The nanobody covered a surface of helices and loops on 3-alpha-hydroxycholanate dehydrogenase (NADP(+)) from Bacteroidota. This surface included a glycine-rich loop, a cluster of aromatic and methionine side chains, and several charged residues.

Target sequence: MEIKNVKAIITGGTTGIGYEIASQLLKEGAEVVICGRNEETVGKAYATLGSKGIAADVSNEQDVIRLFDYAVKEMDTVNVLINNAGIGGTFEELANTDVKDFQKVWEINVKGLFLAGKEAAKIFKENDYGNIINIGSTAALKGFAKGSSYVASKFAVSGLTECWRAELRPHNVRVMQVNPSEVITPFYEKMGWTPQNIEKKLKPEQIAHTVVAMLKMNDVGFIPDAAVWATNPW

Starting nanobody sequence: EVQLVESGGGLVQPGGSLTLSCAASGFTGINIILAWYRQAPGKKRELVAGIASTGRIHYMDSVKGRFTISRDNAKNSVYLQMNSLRAEDTAVYYCAALDEDDDTDIYWGQGTLVTVSS

The two are predicted to dock like this:
């Protein structure tokens, strides 16, 4: 699709990957609504971007319904959903994993993604057009020690992406997934903490570049899945 | 309400050891970065050590090899084992937390005084 025609909802758009996707889309003439849970940080983020935004907890169905109603009001419709909101959880050995932390990761990464996809699917089926991009992880493809909560949630995202792709493709809806390796976060800089080999780490800009490229493909086809790796982050 | 409660400060001789503890509570998120900062008289507050919920660790150069940070993720508690203490380690030590899930500013504890003198 042409980016100037994009009318996107981006979940988790206040920082990191989601913020950078919003920034790159807006620079090419898209309309964007971002969300995040913290009202103050959402306000700062969309004021800086020149987008629109609303506070919403993606794990709360009424918040997600309100997010979509707001986005339709502000942009007249929605034709792109970027499911980016997610948390890593606490990485613990299986025997020491708190069930509440496990459940919280599922509520954000899986239930929240599902709730947004559900509302997007209603609009996209009615319009006979749309794009969903789910931000996964290399953890959606392979497990690792201490990763039970996060890995399980990201494998579930891959399952949902495949289900939605099969169901929505007859309605001219492109359902895609991007699986990044580790991407640097802004929170270390806030703390005065400089990560090792920061210049070698994957940045949000590379993920956003990939998302924009996937959208730009002519609607005759789509890229179902993309993996994005740092070349040498060590 | 977010609360950070430090303990374990005190007076110790050069070469001695102390363990600082901090209990963090009241966060709505689960991805909390926990850290220790210190402020010596007349100096700016500086990051001593940090630990992410993932277990990723950072130390300032002057304490590397002498101090060990650790955490209990179930309790959101952070510990600083300080060994081979020196007079220049004398400072008020602050527990700090950043809630990544809510993208907050840094929360600060009240501080605990560590005095290293003979």
């Amino acid at each position: 699709m042409e980016i100037k025609n994009v009318k996107a909802i981006i979940t988790g758009g206040t920082t990191g990957i989601g913020y950078e996707i919003a920034s790159q889309l807006l620079k090419e003439g898209a309309e964007v609504v971002i969300c995040g849970r913290n009202e103050e940080t959402v306000g700062k983020a969309y004021a800086t971007l020149g987008s629109k935004g609303i506070a919403a907890d993606v794990s709360n169905e009424q918040d997600v319904i309100r997010l979509f109603d707001y986005a339709v009001k502000e942009m007249d419709t929605v034709n792109v959903l970027i499911n980016n909101a997610g948390i890593g959880g606490t990485f613990e050995e299986l025997a020491n994993t708190d069930v509440k932390d496990f459940q919280k990761v599922w509520e954000i990464n899986v239930k929240g993604l599902f709730l947004a996809g559900k509302e997007a699917a209603k609009i996209f089926k009615e319009n006979d057009y749309g794009n969903i991009i789910n931000i996964g992880s290399t953890a959606a493809l392979k497990g690792f020690a201490k990763g039970s909560s996060y890995v399980a949630s990201k494998f579930a995202v891959s399952g949902l992406t495949e289900c939605w792709r099969a169901e929505l493709r007859p309605h001219n809806v492109r359902v895609m997934q991007v699986n990044p390796s580790e991407v640097i976060t802004p929170f270390y800089e806030k703390m005065g903490w400089t990560p090792q080999n920061i210049e070698k780490k994957l940045k949000p800009e590379q993920i956003a570049h990939t998302v924009v490229a996937m959208l730009k493909m002519n609607d005759v086809g789509f890229i179902p899945d993309a993996a994005v790796w740092a070349t040498n982050p060590w | 309400e977010v609360q950070l409660v430090e303990s374990g400060g005190g007076l110790v001789q050069p070469g001695g050891s102390l363990t600082l503890s901090c209990a963090a509570s009241g966060f709505t998120g689960i991805n909390i970065i926990l850290a220790w900062y210190r402020q010596a008289p007349g100096k700016k507050r500086e990051l001593v050590a940090g630990i992410a919920s993932t277990g990723r660790i950072h130390y300032m150069d002057s304490v590397k090899g002498r101090f060990t940070i650790s955490r209990d993720n179930a309790k959101n508690s952070v510990y600083l084992q300080m060994n081979s203490l020196r007079a220049e380690d004398t400072a008020v030590y602050y527990c700090a937390a950043l809630d990544e899930d809510d993208d907050t500013d840094i929360y600060w504890g009240q501080g605990t005084l560590v005095t290293v003198s003979s």

No experiment stood behind the structures or outcomes described here; all were predictions. A script chose each candidate's substitutions and applied them to the parent, the best design so far. Substitutions always refer to the binder, which was numbered sequentially rather than by an antibody scheme.

## Candidate 1: H58L+T104Y

Binder His58 in CDR2 lay against target Trp193, and binder Thr104 in CDR3 made a backbone hydrogen bond to target Lys190. Relative to the starting design, H58L+T104Y made the nanobody a much poorer predicted binder. No reliable pose emerged, so the cause was uncertain, although tyrosine may have been too bulky at position 104.

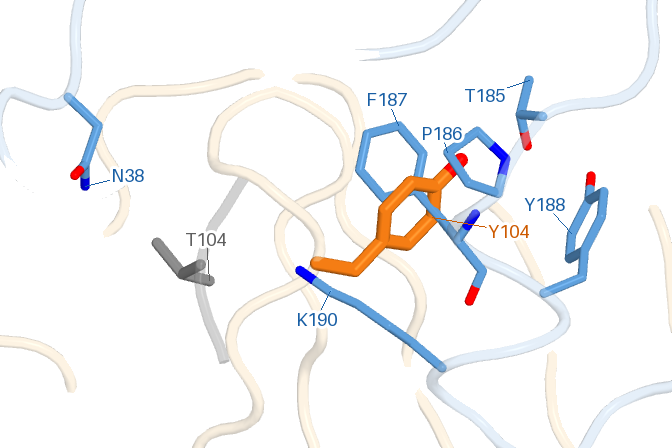
T104Y is overlaid on the earlier pose near target Asn38, Phe187 and Lys190, with the old side chain gray, the new one orange and target residues blue. Dashes in these pictures mark polar contacts in a single prediction; the text follows the consensus of the predictions, so the two can differ.

## Candidate 2: I33P+S53N

Binder Ile33 in CDR1 contacted target Phe187, Tyr188, Met191 and Trp193, while binder Ser53 in CDR2 grazed the target's Gly89 loop. I33P+S53N was expected to lower affinity sharply. The binder could not be placed with confidence, perhaps because proline distorted the backbone at a central hydrophobic contact.

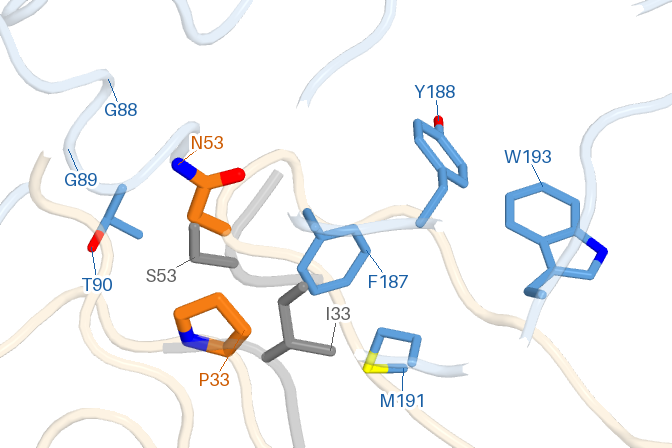
I33P+S53N is shown with target Gly89, Phe187, Met191 and Trp193.

## Candidate 3: T54D+H58Y+D102E

Binder Thr54 and His58 rested against target Phe91 and Trp193, respectively, and binder Asp102 in CDR3 formed a salt bridge with target Arg37. In our computational screen, T54D+H58Y+D102E was predicted to strengthen binding, and the candidate became the parent. The new residues kept the same partners, and binder Asn31 gained contact with target Gly88. Tyrosine may have offered the tryptophan a broader surface, but no substitution could be credited alone.

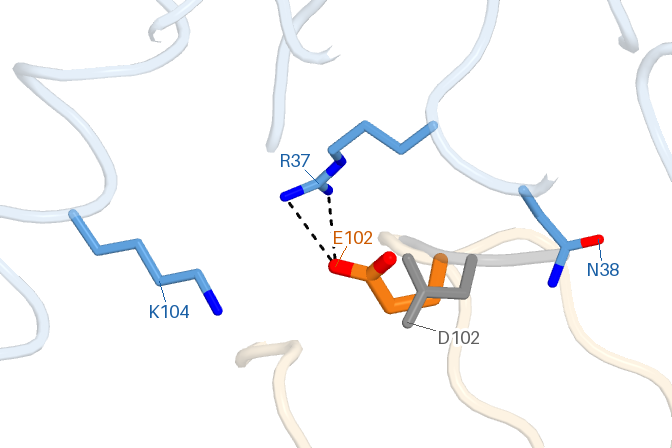
D102E is shown with target Arg37, Asn38 and Lys104.

## Candidate 4: A35M+R56Y+E100L

Binder Ala35 in CDR1 brushed target Met191, binder Arg56 in CDR2 formed a salt bridge with target Glu182, and binder Glu100 in CDR3 lay against target Phe187. Relative to the parent, A35M+R56Y+E100L gave a far poorer predicted binder. The new side chains met target Met191, Trp193 and Phe187, respectively, but the salt bridge disappeared and binder Ile33 and Tyr37 lost some packing. Added bulk may have displaced neighbours that already fitted.

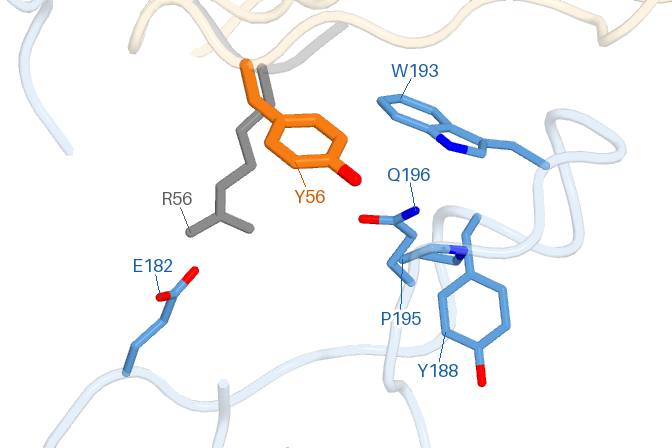
R56Y is shown with target Glu182, Tyr188 and Trp193.

## Candidate 5: G29F+S53D

Binder Gly29 in CDR1 and Ser53 made only glancing contact with target Lys104 and Gly89, respectively. G29F+S53D was expected to lower affinity greatly. No dependable complex was obtained, though CDR1 may have needed the backbone freedom of glycine, or aspartate may have buried an unpaired charge.

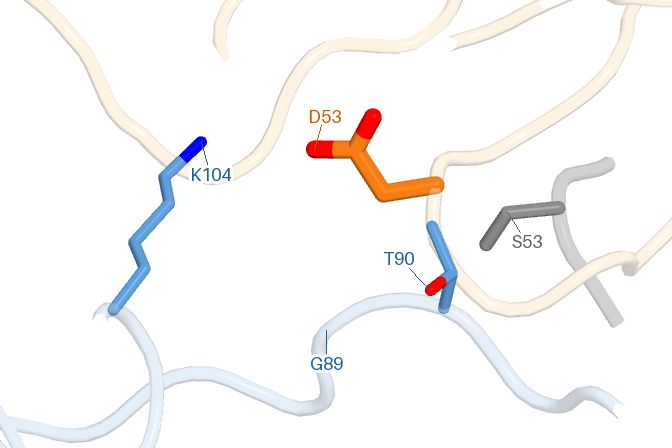
S53D is shown with target Gly89, Thr90 and Lys104.

## Candidate 6: I57T+E102D

Binder Ile57 in CDR2 scarcely reached target Trp193, and binder Glu102 paired with target Arg37. In our screen, I57T+E102D was predicted to leave binding about unchanged, and the parent was retained. Threonine remained peripheral and aspartate kept the salt bridge, suggesting that either acid served at position 102.

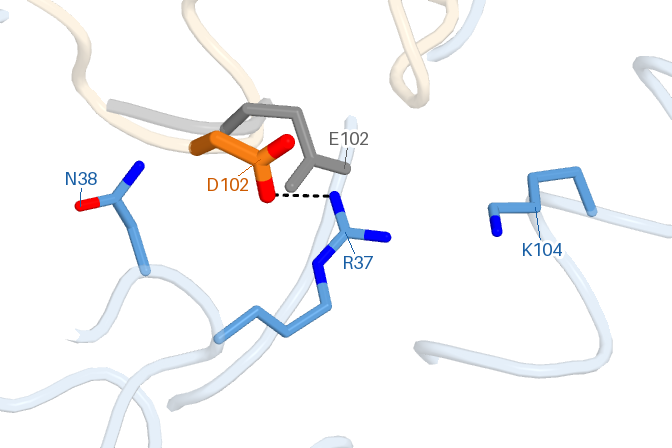
E102D is shown with target Arg37, Asn38 and Lys104.

## Candidate 7: N31P+D101Y+D105M

Binder Asn31 in CDR1 lay along target Gly88 and Gly89. In CDR3, Asp101 touched target Ile87 and made a backbone hydrogen bond to target Arg37, while Asp105 skirted target Lys44 and Lys190. Relative to the parent, N31P+D101Y+D105M gave a much poorer modelled binder.

The tyrosine made new hydrogen bonds to target Asp57 and the backbone of Val58, but the proline held no stable contact and the methionine only grazed the surface. Binder Asp103 also lost its salt bridge to target Lys190. Gains at one position apparently failed to offset disruption elsewhere.

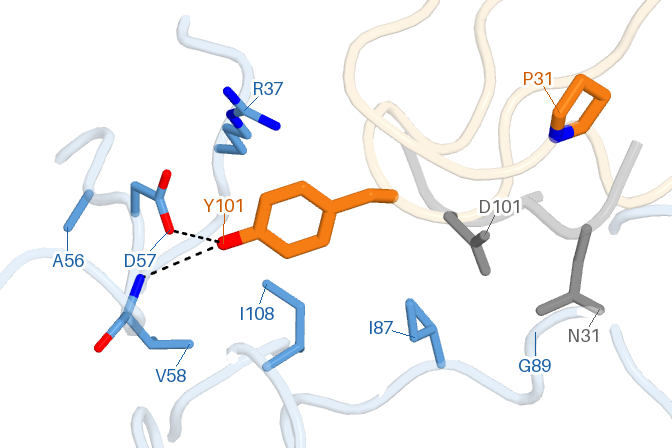
N31P+D101Y is shown with target Arg37, Asp57, Val58, Ile87 and Gly89.

## Candidate 8: I33V+Y58P

Binder Ile33 contacted target Met191 and Trp193, and binder Tyr58 shared that tryptophan. I33V+Y58P was expected to leave affinity essentially intact and was not carried forward. Both replacements preserved these contacts, and valine also reached target Phe187. Smaller nonpolar residues thus seemed acceptable here, with no strict need for an aromatic ring at position 58.

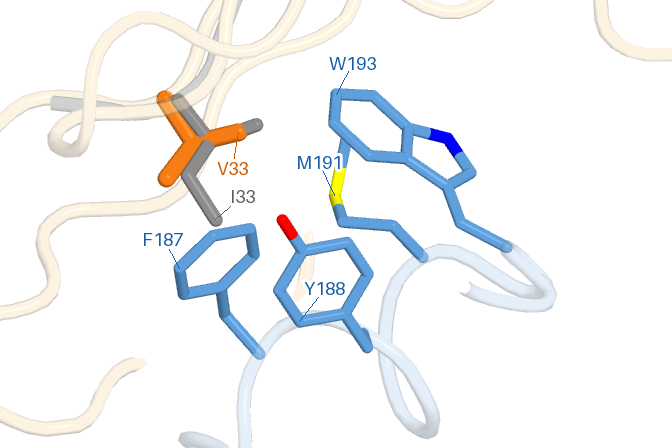
I33V is shown with target Phe187, Tyr188, Met191 and Trp193.

## Candidate 9: S53T+R56G+L98R

Binder Ser53 lay at the edge of target Gly89, binder Arg56 paired with target Glu182, and binder Leu98 in CDR3 nestled against target Phe187, Lys190 and Met191. In our screen, S53T+R56G+L98R was predicted to weaken binding severely. The pose was unresolved, but an arginine among hydrophobic residues and beside a lysine was a plausible liability.

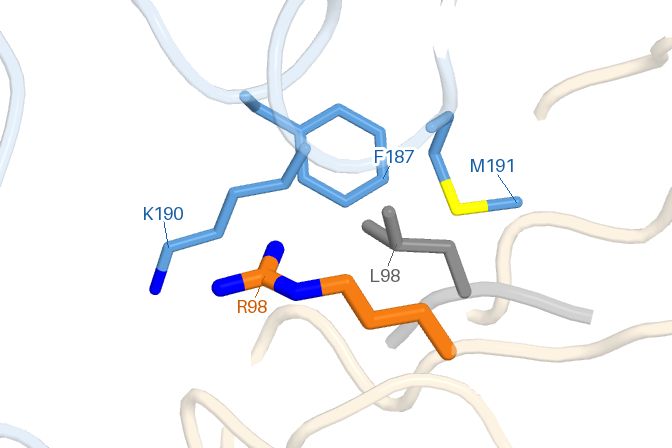
L98R is shown with target Phe187, Lys190 and Met191.

## Candidate 10: S53N+R56D

Binder Ser53 still only brushed target Gly89, and binder Arg56 held its salt bridge to target Glu182. Relative to the parent, S53N+R56D gave a better predicted binder, and both substitutions were kept.

The asparagine hydrogen-bonded to the backbone of target Gly89, and binder Asn31 to that of target Gly88. The aspartate lay against target Trp193, close to the like charge of Glu182. Better bonding to the loop may have outweighed this repulsion, and the salt bridge appeared dispensable.

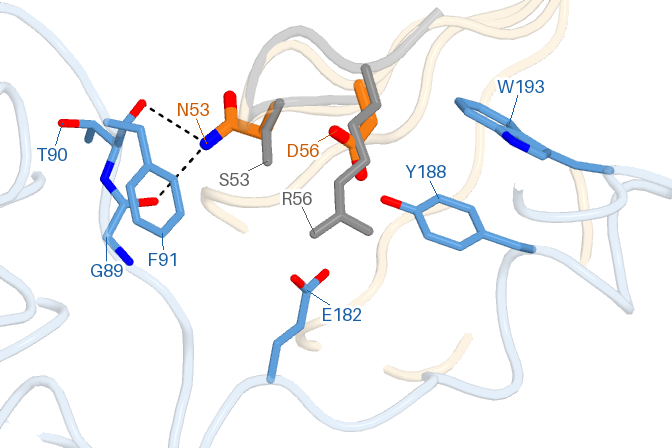
S53N+R56D is shown with target Gly89, Glu182, Tyr188 and Trp193.

## Candidate 11: N31S+D103M

Binder Asn31 bonded to the backbone of target Gly88. Binder Asp103 in CDR3 engaged the target through a hydrogen bond to Thr41, contact with Phe187 and a salt bridge to Lys190. N31S+D103M was expected to raise affinity, and this candidate became the parent.

The serine bonded to the backbone of target Gly89, while the methionine settled among target Thr15, Pro186, Phe187 and Lys190. Binder Ile30 and Ile33 also gained packing. A flexible nonpolar chain may have suited the proline and phenylalanine rings better than an acid, although the serine could also have contributed.

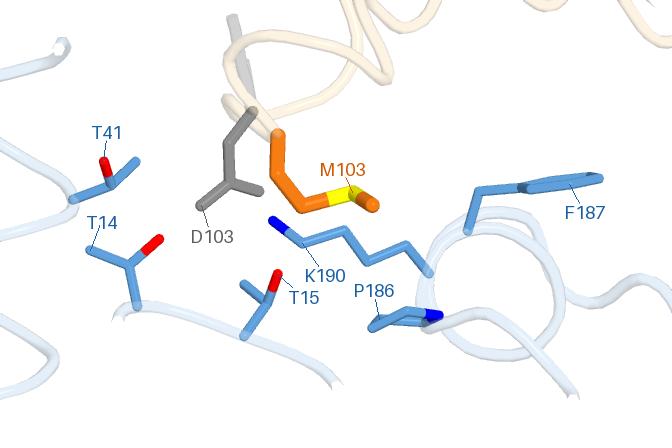
D103M is shown with target Thr15, Thr41, Pro186, Phe187 and Lys190.

## Candidate 12: G50L+T104I

Binder Gly50 in CDR2 lay just within reach of target Trp193, and binder Thr104 made its backbone hydrogen bond to target Lys190. In our screen, G50L+T104I was predicted to weaken binding greatly. Leucine met target Met191 and isoleucine met target Asn38, but the backbone bond vanished. Binder Ile33 also lost target Trp193, and binder Asp56 lost a hydrogen bond to target Tyr188, suggesting that the larger residues had shifted the interface.

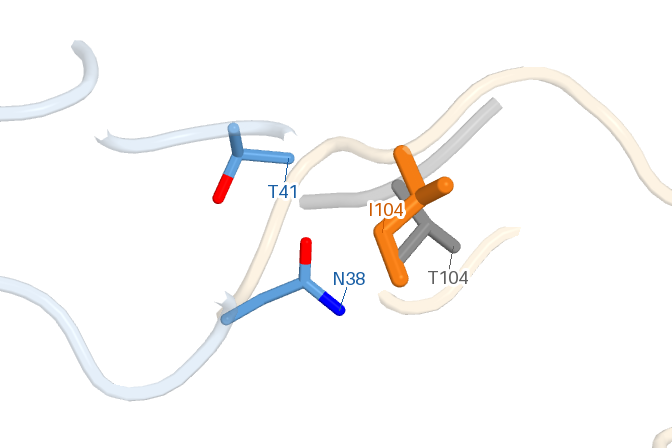
T104I is shown with target Asn38 and Thr41.

## Candidate 13: D56I+T104N

Binder Asp56 hydrogen-bonded to target Tyr188 and touched Trp193, while binder Thr104 bonded to target Lys190. Relative to the parent, D56I+T104N gave a poorer predicted binder. Asparagine preserved the backbone bond, but isoleucine made only marginal contacts. The missing bond to target Tyr188 may have mattered, as may the lost links from binder Glu100 and Asp105 to target Thr185 and Lys190.

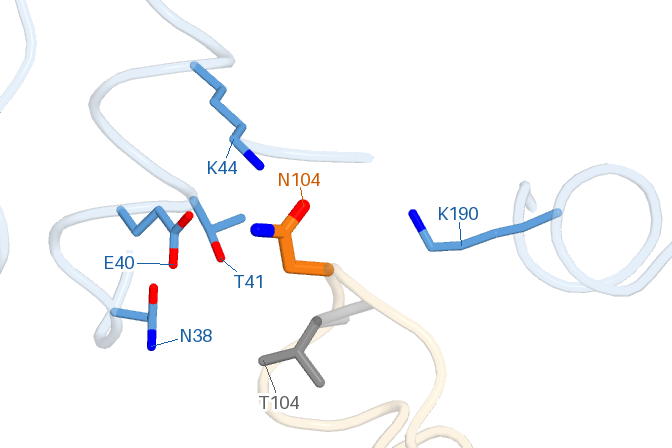
T104N is shown with target Asn38, Thr41 and Lys190.

## Candidate 14: D54F+M103N

Binder Asp54 in CDR2 rested on target Phe91, and binder Met103 lay among target Thr15, Pro186, Phe187 and Lys190. D54F+M103N was expected to lower affinity sharply. Phenylalanine kept the contact with target Phe91, while asparagine bonded to target Thr14 but no longer reached Pro186 or Lys190. The new polar bond may have been a poor exchange for nonpolar packing, though the two substitutions were not tested separately.

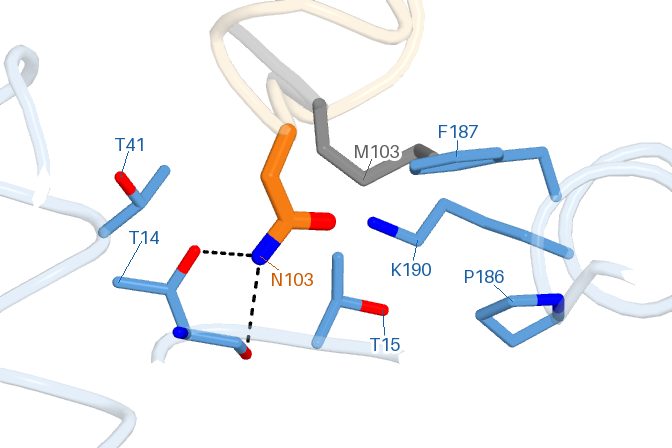
M103N is shown with target Thr14, Pro186, Phe187 and Lys190.

## Candidate 15: S31G+E100K

Binder Ser31 bonded to the backbone of target Gly89, and binder Glu100 bonded to target Thr185 while leaning on Phe187. In our screen, S31G+E100K was predicted to weaken binding severely. Glycine made no lasting contact, and lysine kept only the packing against target Phe187. Losing both hydrogen bonds probably loosened CDR1 and CDR3 together.

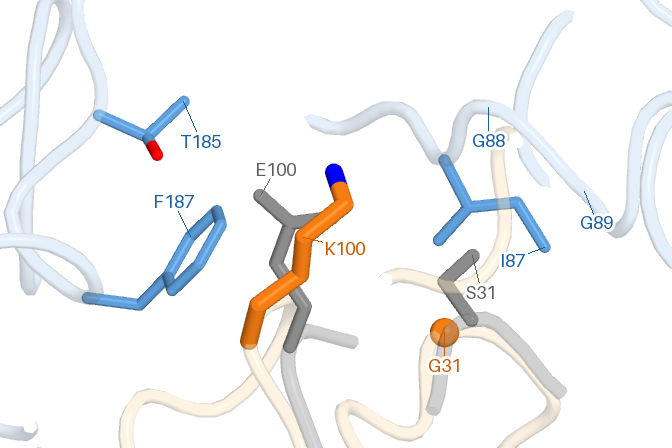
S31G+E100K is shown with target Gly89, Thr185 and Phe187.

## Candidate 16: I57V+D101I

Binder Ile57 grazed target Trp193, and binder Asp101 touched target Ile87. Relative to the parent, I57V+D101I gave a far poorer computed binder. Valine stayed peripheral, and the new isoleucine contacted target Arg37 and Ile87, while binder Glu100 lost its bond to target Thr185. That loss, or the removal of an acid near the arginine, may have been responsible.

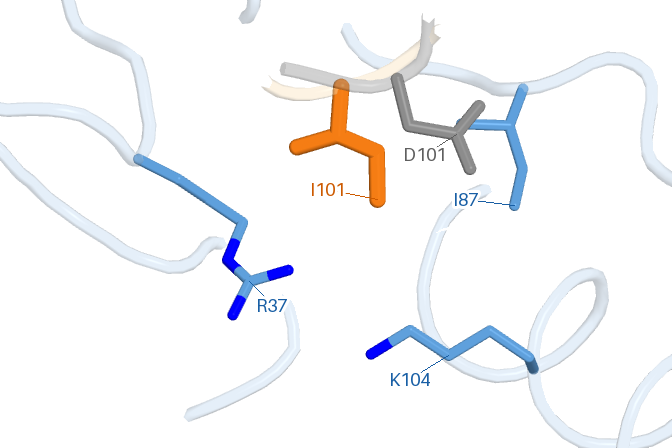
D101I is shown with target Arg37, Ile87 and Lys104.

## Candidate 17: I30L+I106L

Binder Ile30 in CDR1 fitted against target Ile87, Gly89, Asp101 and Lys104, with a backbone hydrogen bond to target Thr90. Binder Ile106 in CDR3 touched target Met191. I30L+I106L was expected to lower affinity greatly. Binder Leu106 added contact with target Lys190, but binder Leu30 lost target Ile87 and Thr90, and neighbouring Ser31 lost its bond to the loop. Side-chain branching, and not just hydrophobicity, therefore seemed to matter.

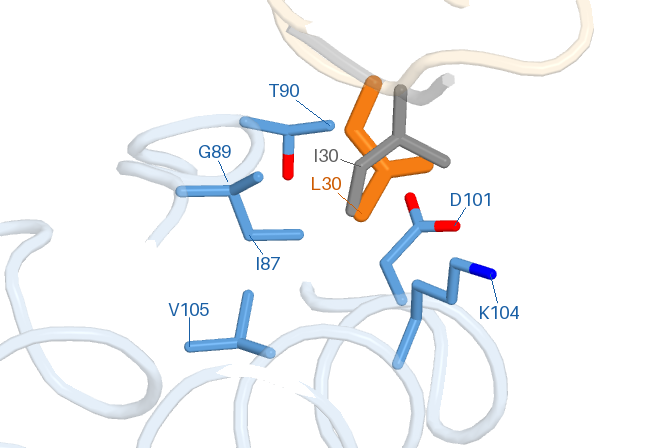
I30L is shown with target Ile87, Gly89, Thr90, Asp101 and Lys104.

## The resulting design

The best design was candidate 11, which carried N31S+S53N+T54D+R56D+H58Y+D102E+D103M. It was predicted to bind far better than the starting nanobody, and its interface was modelled with confidence.

Final sequence: EVQLVESGGGLVQPGGSLTLSCAASGFTGISIILAWYRQAPGKKRELVAGIANDGDIYYMDSVKGRFTISRDNAKNSVYLQMNSLRAEDTAVYYCAALDEDEMTDIYWGQGTLVTVSS

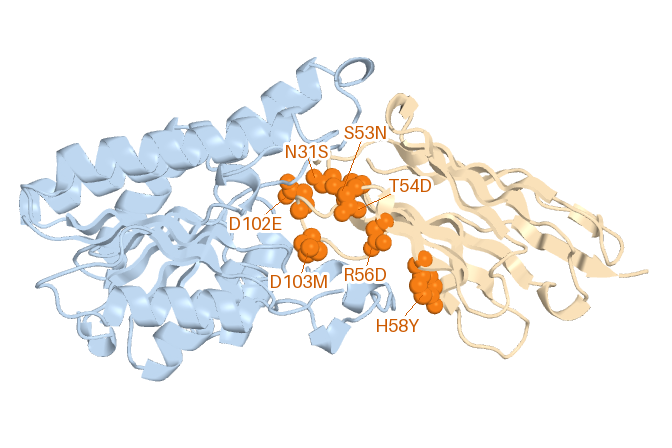
The final complex is shown with the target pale blue, the binder pale orange and the side chains that differ from the start as orange spheres.

The predictions favored a binder that covered target Phe187, Met191 and Trp193 with closely fitting nonpolar side chains. Binder Ile33, Leu47, Tyr58, Leu98, Met103 and Ile106 supplied these, with valine at 33 and proline at 58 tolerated together. Along the target's glycine-rich loop, the favored arrangement was isoleucine at binder position 30 and small, neutral hydrogen-bonding residues at 31 and 53. Acids were favored at binder positions 56 and 100, bonding to target Tyr188 and Thr185, and at 102 and 105, pairing with target Arg37 and with Lys44 and Lys190, respectively.

The predictions disfavored candidates with proline at binder position 31 or 33, added bulk at 29, 35, 50 or 104, positive charge at 98 or 100, or a large hydrophobic residue in place of binder Asp101. Because substitutions always came in groups, these assignments remained inferences. Overall, the favored designs added contacts while preserving both the hydrophobic fit and the hydrogen bonds to the target's loop backbone.